The site on this DUF6968 family protein from Xanthomonadaceae posed a mixed chemical problem. Strands offered exposed backbone, aspartates and greasy side chains, while the neighboring helical surface set lysines among hydrophobic residues. A binder had to accommodate both charges without leaving polar groups buried and unpaired.

The target sequence: MNENQEHVLKRTLKAGSTIVIVTINKPSEDGGDFRCQYTIDDGESRRVSYAMGMDSVQAMQLAMKKIGVDLISLGKKIGNPINWLEDDSEGSGF

The starting binder, a nanobody: QVQLQESGGGLVQAGGSLRLSCAASGSTFGITMMGWYRQAPGKEREFVAGILELGGTDYADSVKGRFTISRDNDTVYLQMNSLKPEDTAVYYCAAARFTVSRRAEYYSYWGQGTQVTVSS

Co-folded model of the target and the binder:
């Protein structure tokens, strides 16, 4: 049975040898807005955050933009950029 | 961070017009909504109008048809026509990153406010 809080998207990334996992929840209604929650887990800490939009599409679009910024910040903290692919000209893809 | 500076407030007769401006400066990347709130003495701060990154607009029912929000780069304008005494308030510019909402709690950046007084 599909629950409203299930993760609907997942991406595994690397910062050097560190594995970073991003998960994105199905957007849900929140007081007339939509909330899109996401998690970034680098194995040492788990960051839970969200974006708000007027509808579920906007909330998810904003969450993905915010994830991109969060991953740049996390990469600086780790000391390695966070990349989706091994080689990597694509960055995190967010 | 982001600094917001309002201008254009003042005293005007009922039926008149004013144009407010809000200049945003600093690190404006990721600002997805800018808007105007107002607060009259003894009342709660209320949403007036907002403009999204791509130009979409949202208005409180009380100002629809009389107020127009617009944007030129990092400056947002509020054209206020057919002003009424009940529009008297301090008008605040506000901005939010990666969030679009009428709810004031999601706006992280606020100006200092500009007084609008509409006399009868």

Numbering runs sequentially along each chain and follows no antibody scheme. All structures and outcomes here were computed, with no affinity measurement behind them.

The first candidate had serine in place of Thr99 and phenylalanine in place of Tyr106, both in CDR3. Thr99 had rested on the target's Met52, while Tyr106 lay against its Tyr50 and Met52 and hydrogen-bonded to its Arg35. Predicted association was favored over that of the starting design. Ser99 added a hydrogen bond to the Met52 backbone, and Phe106 kept the ring contacts without the Arg35 bond. The new backbone bond may have outweighed that loss, though neither edit was tested alone. Both were carried forward.

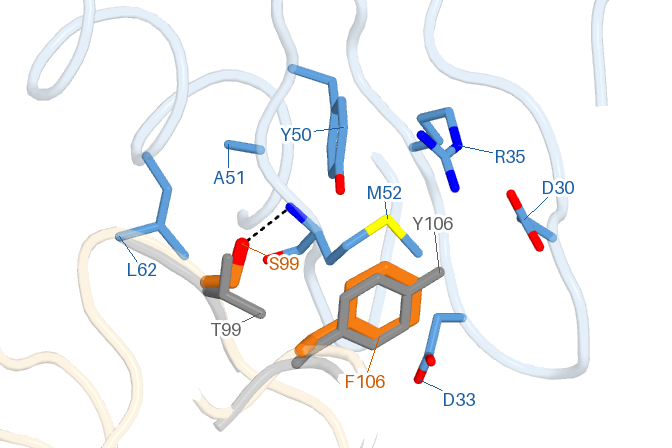
Serine at 99 and phenylalanine at 106 near the target's Arg35, Tyr50 and Met52, with old side chains gray, new ones orange and target residues blue. Dashes in these pictures mark polar contacts in a single prediction; a bond that most other predictions lack is treated as absent in the text.

Next came tyrosine in place of Arg103 and valine in place of Phe106. Arg103, in CDR3, had formed salt bridges with the target's Asp30 and Asp33 and bonded to the Asp30 backbone; Phe106 had covered its Tyr50 and Met52. Modelled affinity came out far behind the best design so far. Tyr103 bonded to the target backbone at Asp30 and Gly31 but could not pair charges, and Val106 no longer reached Tyr50. Both losses probably mattered.

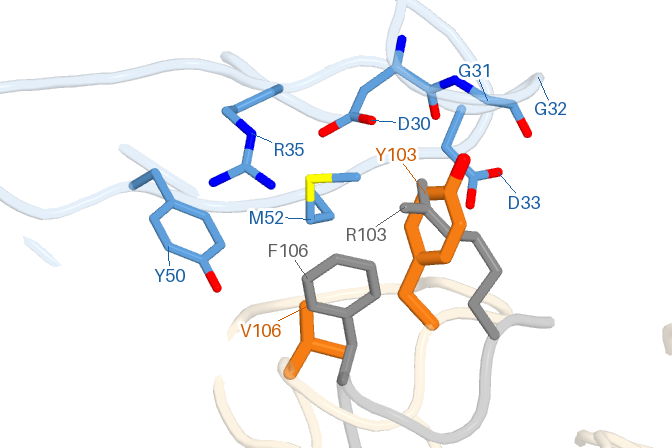
Tyrosine at 103 and valine at 106 beside the target's Asp30, Asp33, Tyr50 and Met52.

Another candidate put methionine in place of Phe29, a CDR1 residue touching the target's Val69, and tryptophan in place of Val100. That CDR3 valine had paired backbone to backbone with the target's Met52 and nestled against its Met54, Gln58 and Leu62. The edits produced much looser predicted binding. Met29 found no lasting contact, and Trp100 kept the backbone bond but lost Leu62, perhaps fitting poorly where valine had sat.

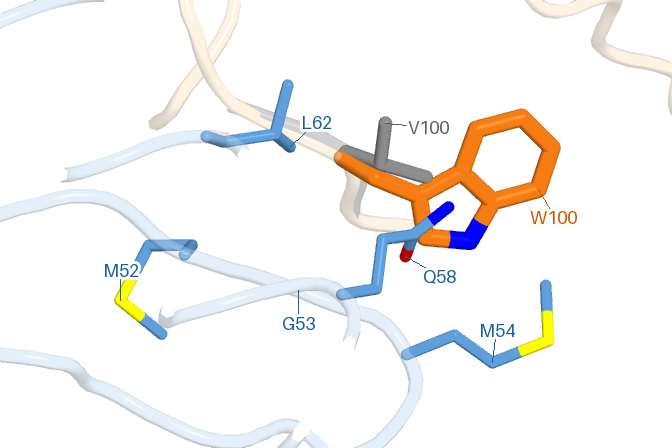
Tryptophan at 100 among the target's Met52, Met54, Gln58 and Leu62.

Isoleucine in place of Ser101 came with threonine in place of Arg103. Both original CDR3 residues had engaged the target's Asp33, the arginine also holding Asp30. Computed association was strongly disfavored. The binder could not be placed reliably, so its contacts were unknown, but stripping the aspartates of these polar partners was a plausible cause.

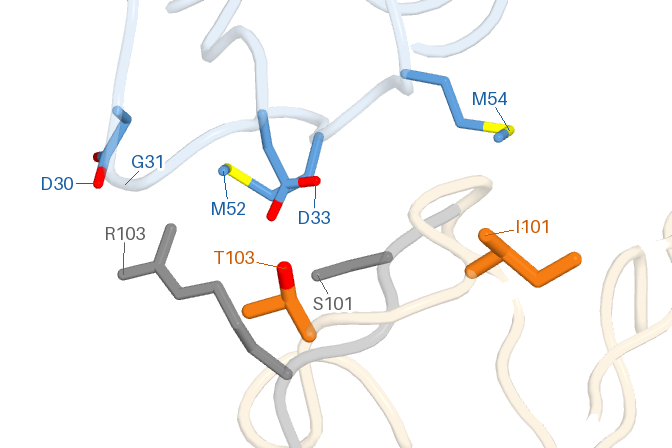
Isoleucine at 101 and threonine at 103, laid onto the earlier design's pose, near the target's Asp30 and Asp33.

The next edits were serine in place of Thr32, which had leaned on the target's Leu62 from CDR1, and glutamate in place of Arg97, a CDR3 residue without a stable target contact. Predicted affinity came out ahead of the best design so far. Ser32 only grazed Leu62, Glu97 made no lasting contact, and the binder's Phe29 now also reached the target's Lys65. These contacts did not clearly explain the gain; loop shape or overall charge may have contributed. Both edits joined the earlier pair in the best design so far.

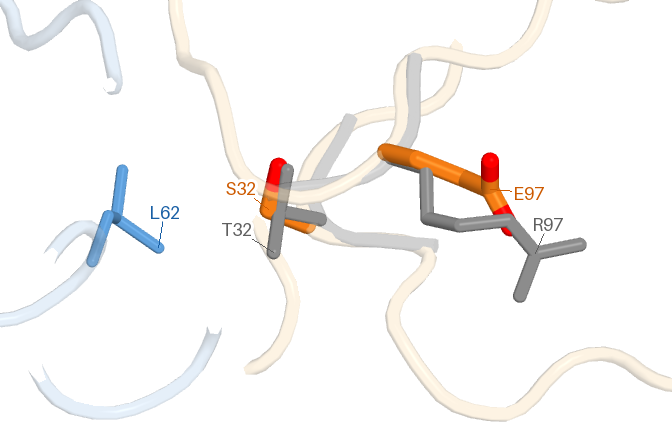
Serine at 32 and glutamate at 97, shown with the target's Leu62.

Leucine in place of Val100 was combined with lysine in place of Phe106. The valine had touched the target's Met52, Met54, Gln58 and Leu62, and the phenylalanine its Tyr50 and Met52. The pair produced far looser modelled binding. No dependable pose emerged. A charge on a largely nonpolar patch could have been responsible, as could leucine's different shape.

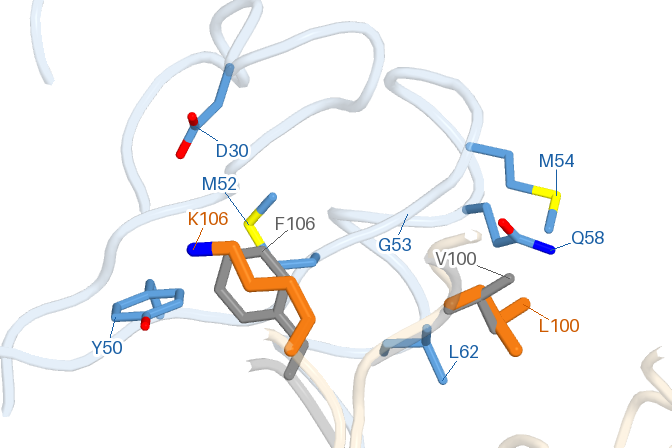
Leucine at 100 and lysine at 106 with the target's Tyr50, Met52, Met54 and Leu62.

A further candidate had alanine in place of Ser99 and phenylalanine in place of Arg103, residues that had bonded to the target's Met52 backbone and its aspartates, respectively. Predicted association was heavily disfavored. Ala99 merely brushed the target's Met52 and Leu62, and Phe103 lay against its Gly31 and Asp33. The salt bridge from the binder's Glu53 to the target's Lys65 also disappeared. The nonpolar replacements apparently could not make up for the lost polar bonds.

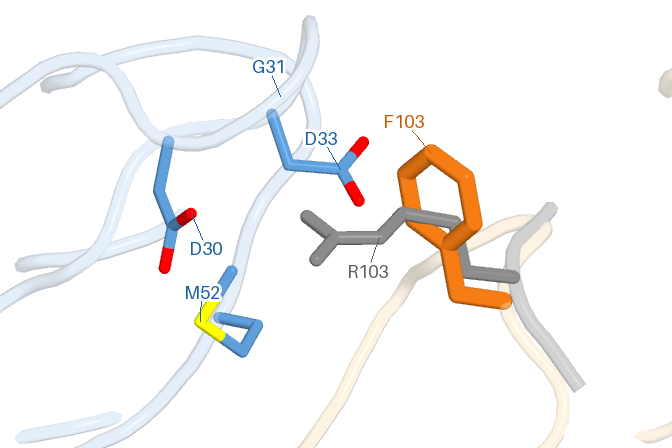
Phenylalanine at 103 near the target's Asp30, Gly31 and Asp33.

Tyrosine in place of Phe98 came with glutamine in place of Arg103. From CDR3, Phe98 had spanned the target's Lys65, Lys66 and Val69, while Arg103 held its aspartates. Computed affinity fell far behind. Tyr98 lost Val69, as did the binder's Phe29. Gln103 still hydrogen-bonded to the target's Asp33 and Asp30 backbone, which suggested that neutral bonds might not replace the charge.

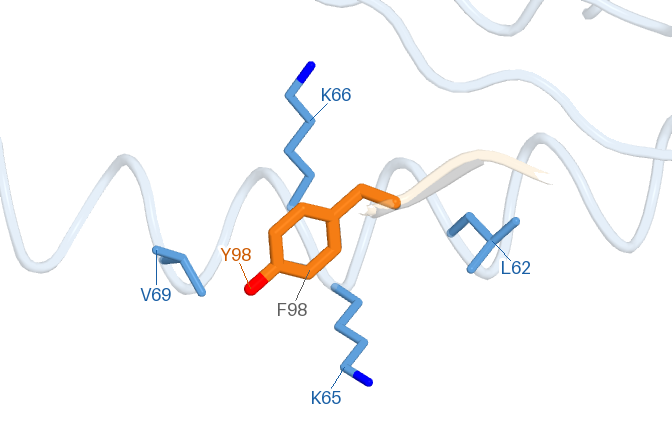
Tyrosine at 98 beside the target's Lys65, Lys66 and Val69.

Tyrosine in place of Phe98 was then paired with valine in place of Phe106, altering the rings on the target's helix and on its Tyr50 and Met52. This produced looser predicted binding than the best design so far. Tyr98 again missed Val69, Val106 scarcely reached Met52, and the binder's Arg103 lost its salt bridge to the target's Asp33. Each edit had fared worse alongside an Arg103 replacement, which pointed to the arginine's importance.

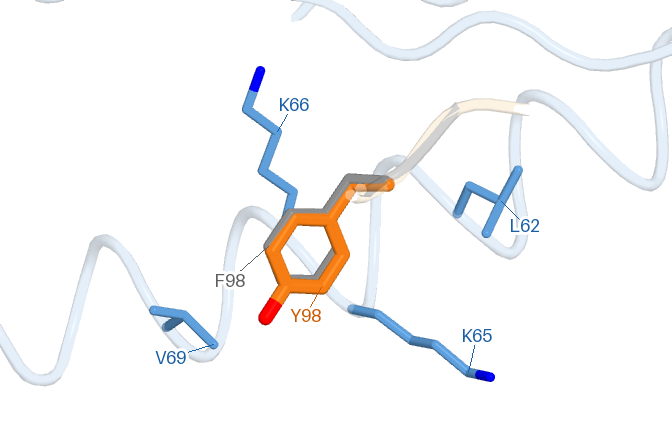
Tyrosine at 98 with the target's Leu62, Lys65, Lys66 and Val69.

For a candidate with lysine in place of Ser99 and serine in place of Arg103, the contacts at stake were with the target's Met52, Asp30 and Asp33. Modelled association was strongly disfavored. Lys99 lay along the target's Tyr50 and Met52 without serine's hydrogen bond, and Ser103 seemed too short to reach the aspartates. A new backbone bond from the binder's Phe98 to the target's Met52 did not compensate.

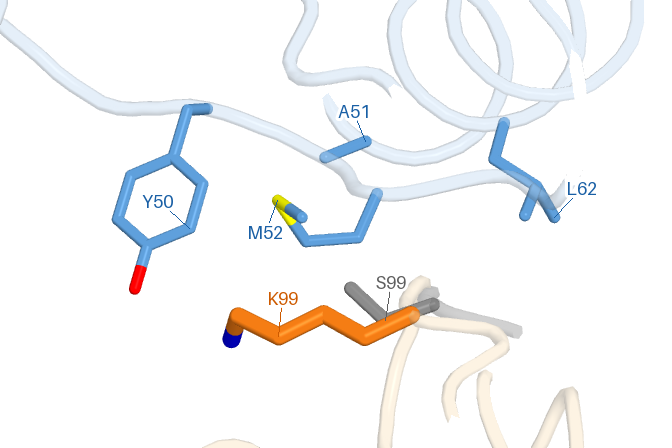
Lysine at 99 near the target's Tyr50 and Met52.

Leucine in place of Phe98 and glycine in place of Ser99 changed neighbors that had contacted the target's helix and its Met52. Predicted affinity came out far behind. Leu98 retained the target's Lys65, Lys66 and Val69, but Gly99 lost the hydrogen bond, and the binder's Phe29 left the helix. Glycine may have loosened the loop, or Phe29 may have needed the ring at 98 for support.

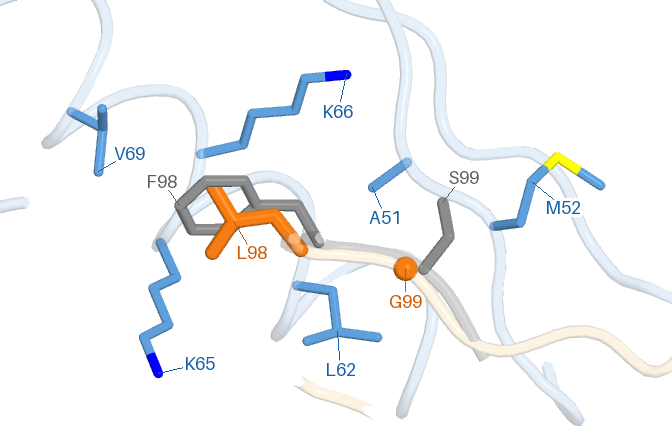
Leucine at 98 and glycine at 99 with the target's Met52, Lys65, Lys66 and Val69.

Asparagine in place of Arg103 accompanied isoleucine in place of Phe106, at the positions facing the target's aspartates and its Tyr50 and Met52. The result was much looser computed binding. Asn103 made no persistent contact, and Ile106, like valine, missed Tyr50. Both side chains probably lacked reach, and asparagine also lacked the charge.

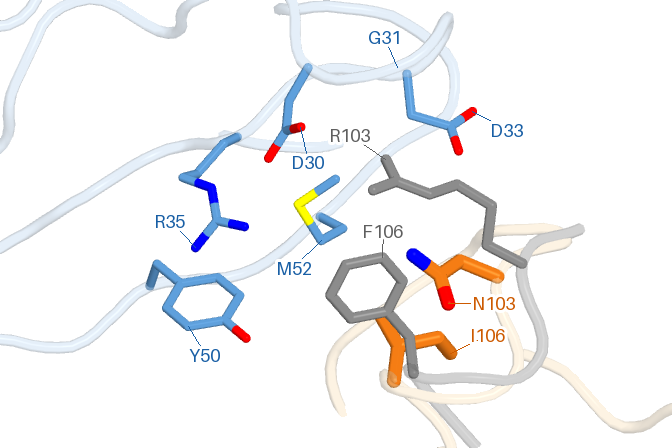
Asparagine at 103 and isoleucine at 106 near the target's Asp30, Asp33, Tyr50 and Met52.

The next candidate carried alanine in place of Ser32, which had skimmed the target's Leu62, and glycine in place of Ser99, which had bonded to its Met52. Predicted association was greatly disfavored. Ala32 sat more firmly on Leu62, but Gly99 again made only glancing contacts. With glycine shared by two poor candidates, losing the side chain at 99 looked the likelier cause.

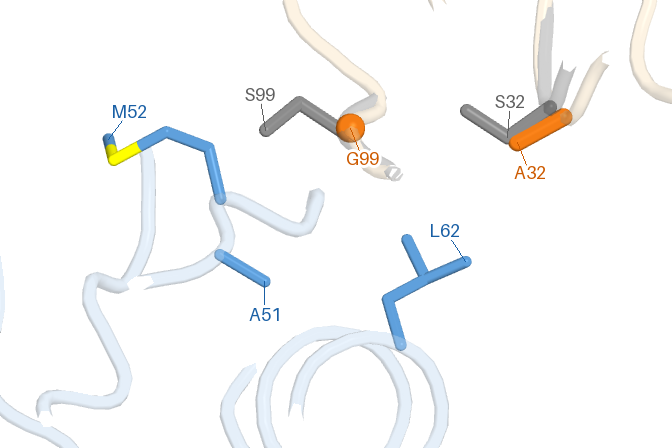
Alanine at 32 and glycine at 99 with the target's Met52 and Leu62.

Leucine in place of Val100 returned with aspartate in place of Phe106; both original residues had touched the target's Met52, from within a broader hydrophobic contact. Modelled affinity trailed far behind, and the binder's position was uncertain. Either sign of charge at 106 had now fared badly, although always with leucine at 100, so the causes could not be separated.

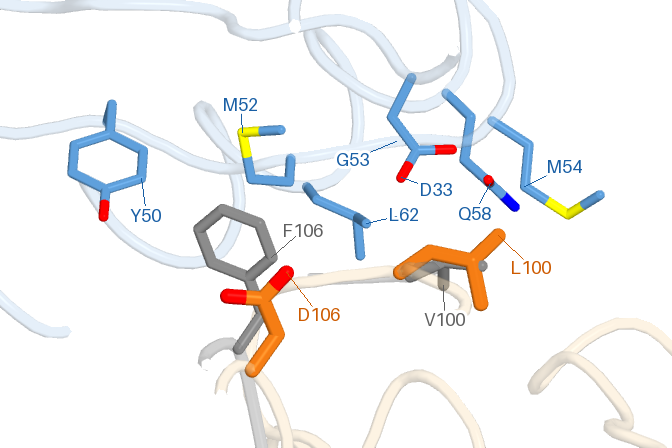
Leucine at 100 and aspartate at 106 among the target's Asp33, Tyr50, Met52 and Leu62.

Phenylalanine in place of Leu52, a binder CDR2 residue just brushing the target's Gln58, was joined by tryptophan in place of Phe98, on the target's helix. These edits produced far looser predicted binding. The binder's Phe52 reached the target's Met54 and Trp98 kept the helix contacts, though the binder's Phe29 lost the target's Lys65. Crowding was possible, but the contacts did not account for so large a drop.

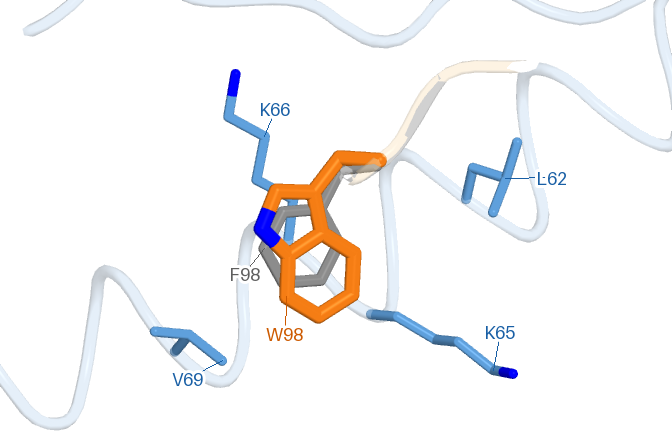
Tryptophan at 98 beside the target's Lys65, Lys66 and Val69.

Tryptophan in place of Phe29 came with isoleucine in place of Phe98. Both rings had lain on the target's Lys65 and Val69, with Phe98 also on Lys66. Computed association was disfavored. Trp29 kept its partners, while Ile98 traded Val69 for the target's Leu62. Phenylalanine's flat ring may have suited this surface better, though either edit could have been responsible.

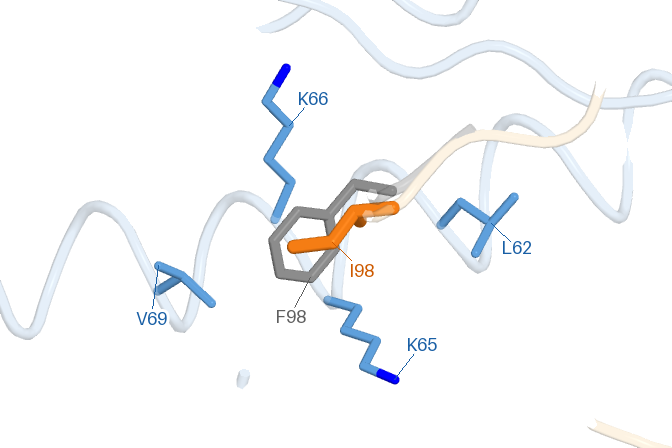
Isoleucine at 98 with the target's Leu62, Lys65, Lys66 and Val69.

Another candidate had tyrosine in place of Phe29, on the target's Lys65 and Val69, and alanine in place of Val100, on its Met54, Gln58 and Leu62. Predicted affinity came out behind. Tyr29 kept Val69 and made a backbone hydrogen bond with Lys65. Ala100 held the backbone pairing with the target's Met52 but lost valine's packing, probably leaving a gap that new contacts from the binder's Ser32 and Met33 did not offset.

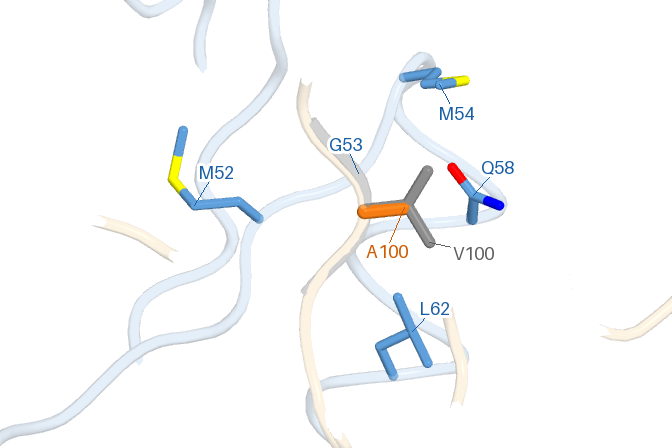
Alanine at 100 among the target's Met52, Met54, Gln58 and Leu62.

Serine in place of Val100 and aspartate in place of Phe106 altered the residues flanking the target's Met52. They produced much looser modelled binding, with no trustworthy pose. Polar groups probably suited these greasy surfaces poorly, and the aspartate may also have been repelled by the target's nearby Asp33.

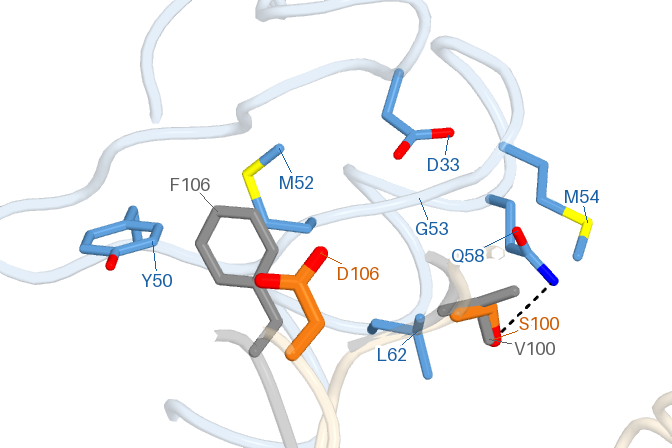
Serine at 100 and aspartate at 106 with the target's Asp33, Tyr50, Met52 and Met54.

Leucine in place of Ser99 was paired with isoleucine in place of Arg103, changing the partners of the target's Met52 backbone and aspartates. Predicted association was strongly disfavored, and the complex could not be modelled with confidence. Neither new side chain could hydrogen-bond, a likely reason.

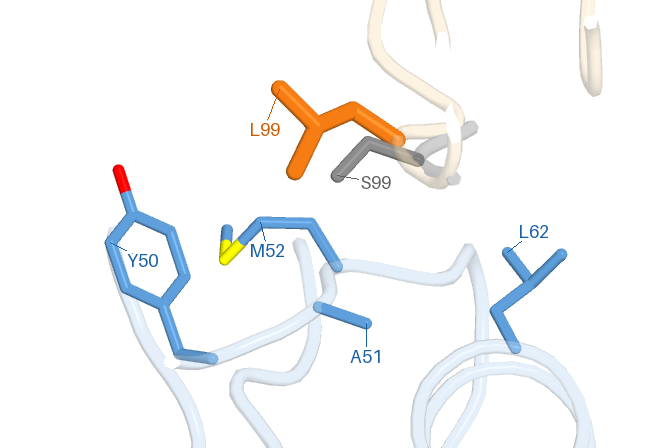
Leucine at 99 near the target's Tyr50, Met52 and Leu62.

The best design overall was the fifth candidate, carrying Ser32, Glu97, Ser99 and Phe106. Its predicted binding was far better than the starting design's, and its interface was modelled with confidence.

Its sequence: QVQLQESGGGLVQAGGSLRLSCAASGSTFGISMMGWYRQAPGKEREFVAGILELGGTDYADSVKGRFTISRDNDTVYLQMNSLKPEDTAVYYCAAAEFSVSRRAEFYSYWGQGTQVTVSS

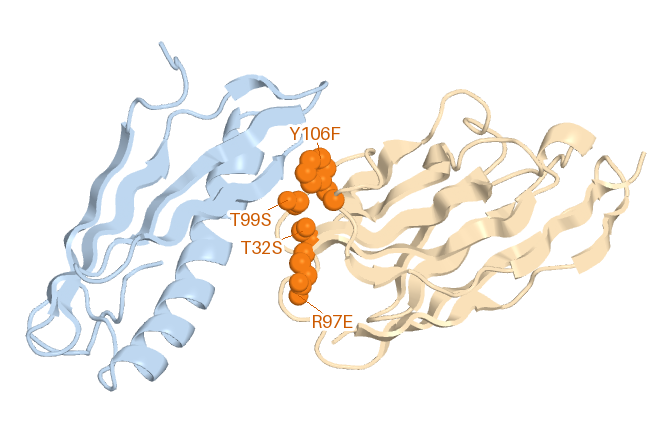
The whole final complex, with the target pale blue, the binder pale orange and side chains that differ from the start as orange spheres.

The predictions favored a binder that gripped this target mainly through CDR3, though paired edits left individual contributions uncertain. Around the target's Met52, they favored a small hydrogen-bonding serine at binder position 99, a compact valine at 100 pairing with the backbone and filling the space by Met54, Gln58 and Leu62, and an uncharged aromatic ring at 106 reaching Tyr50. The target's Asp30 and Asp33 were best served by arginine's long, positive side chain at 103, supported by Ser101. On the target's helix, the preferred arrangement was phenylalanine at binder positions 29 and 98 over the lysines and Val69, with the binder's Glu53 pairing with Lys65. Ser32 and Glu97 were favored together for unclear reasons. The predictions argued against giving up the charge at 103 or the hydroxyl at 99, resizing 100, putting charged or aliphatic side chains at 106, and exchanging either helix-facing phenylalanine.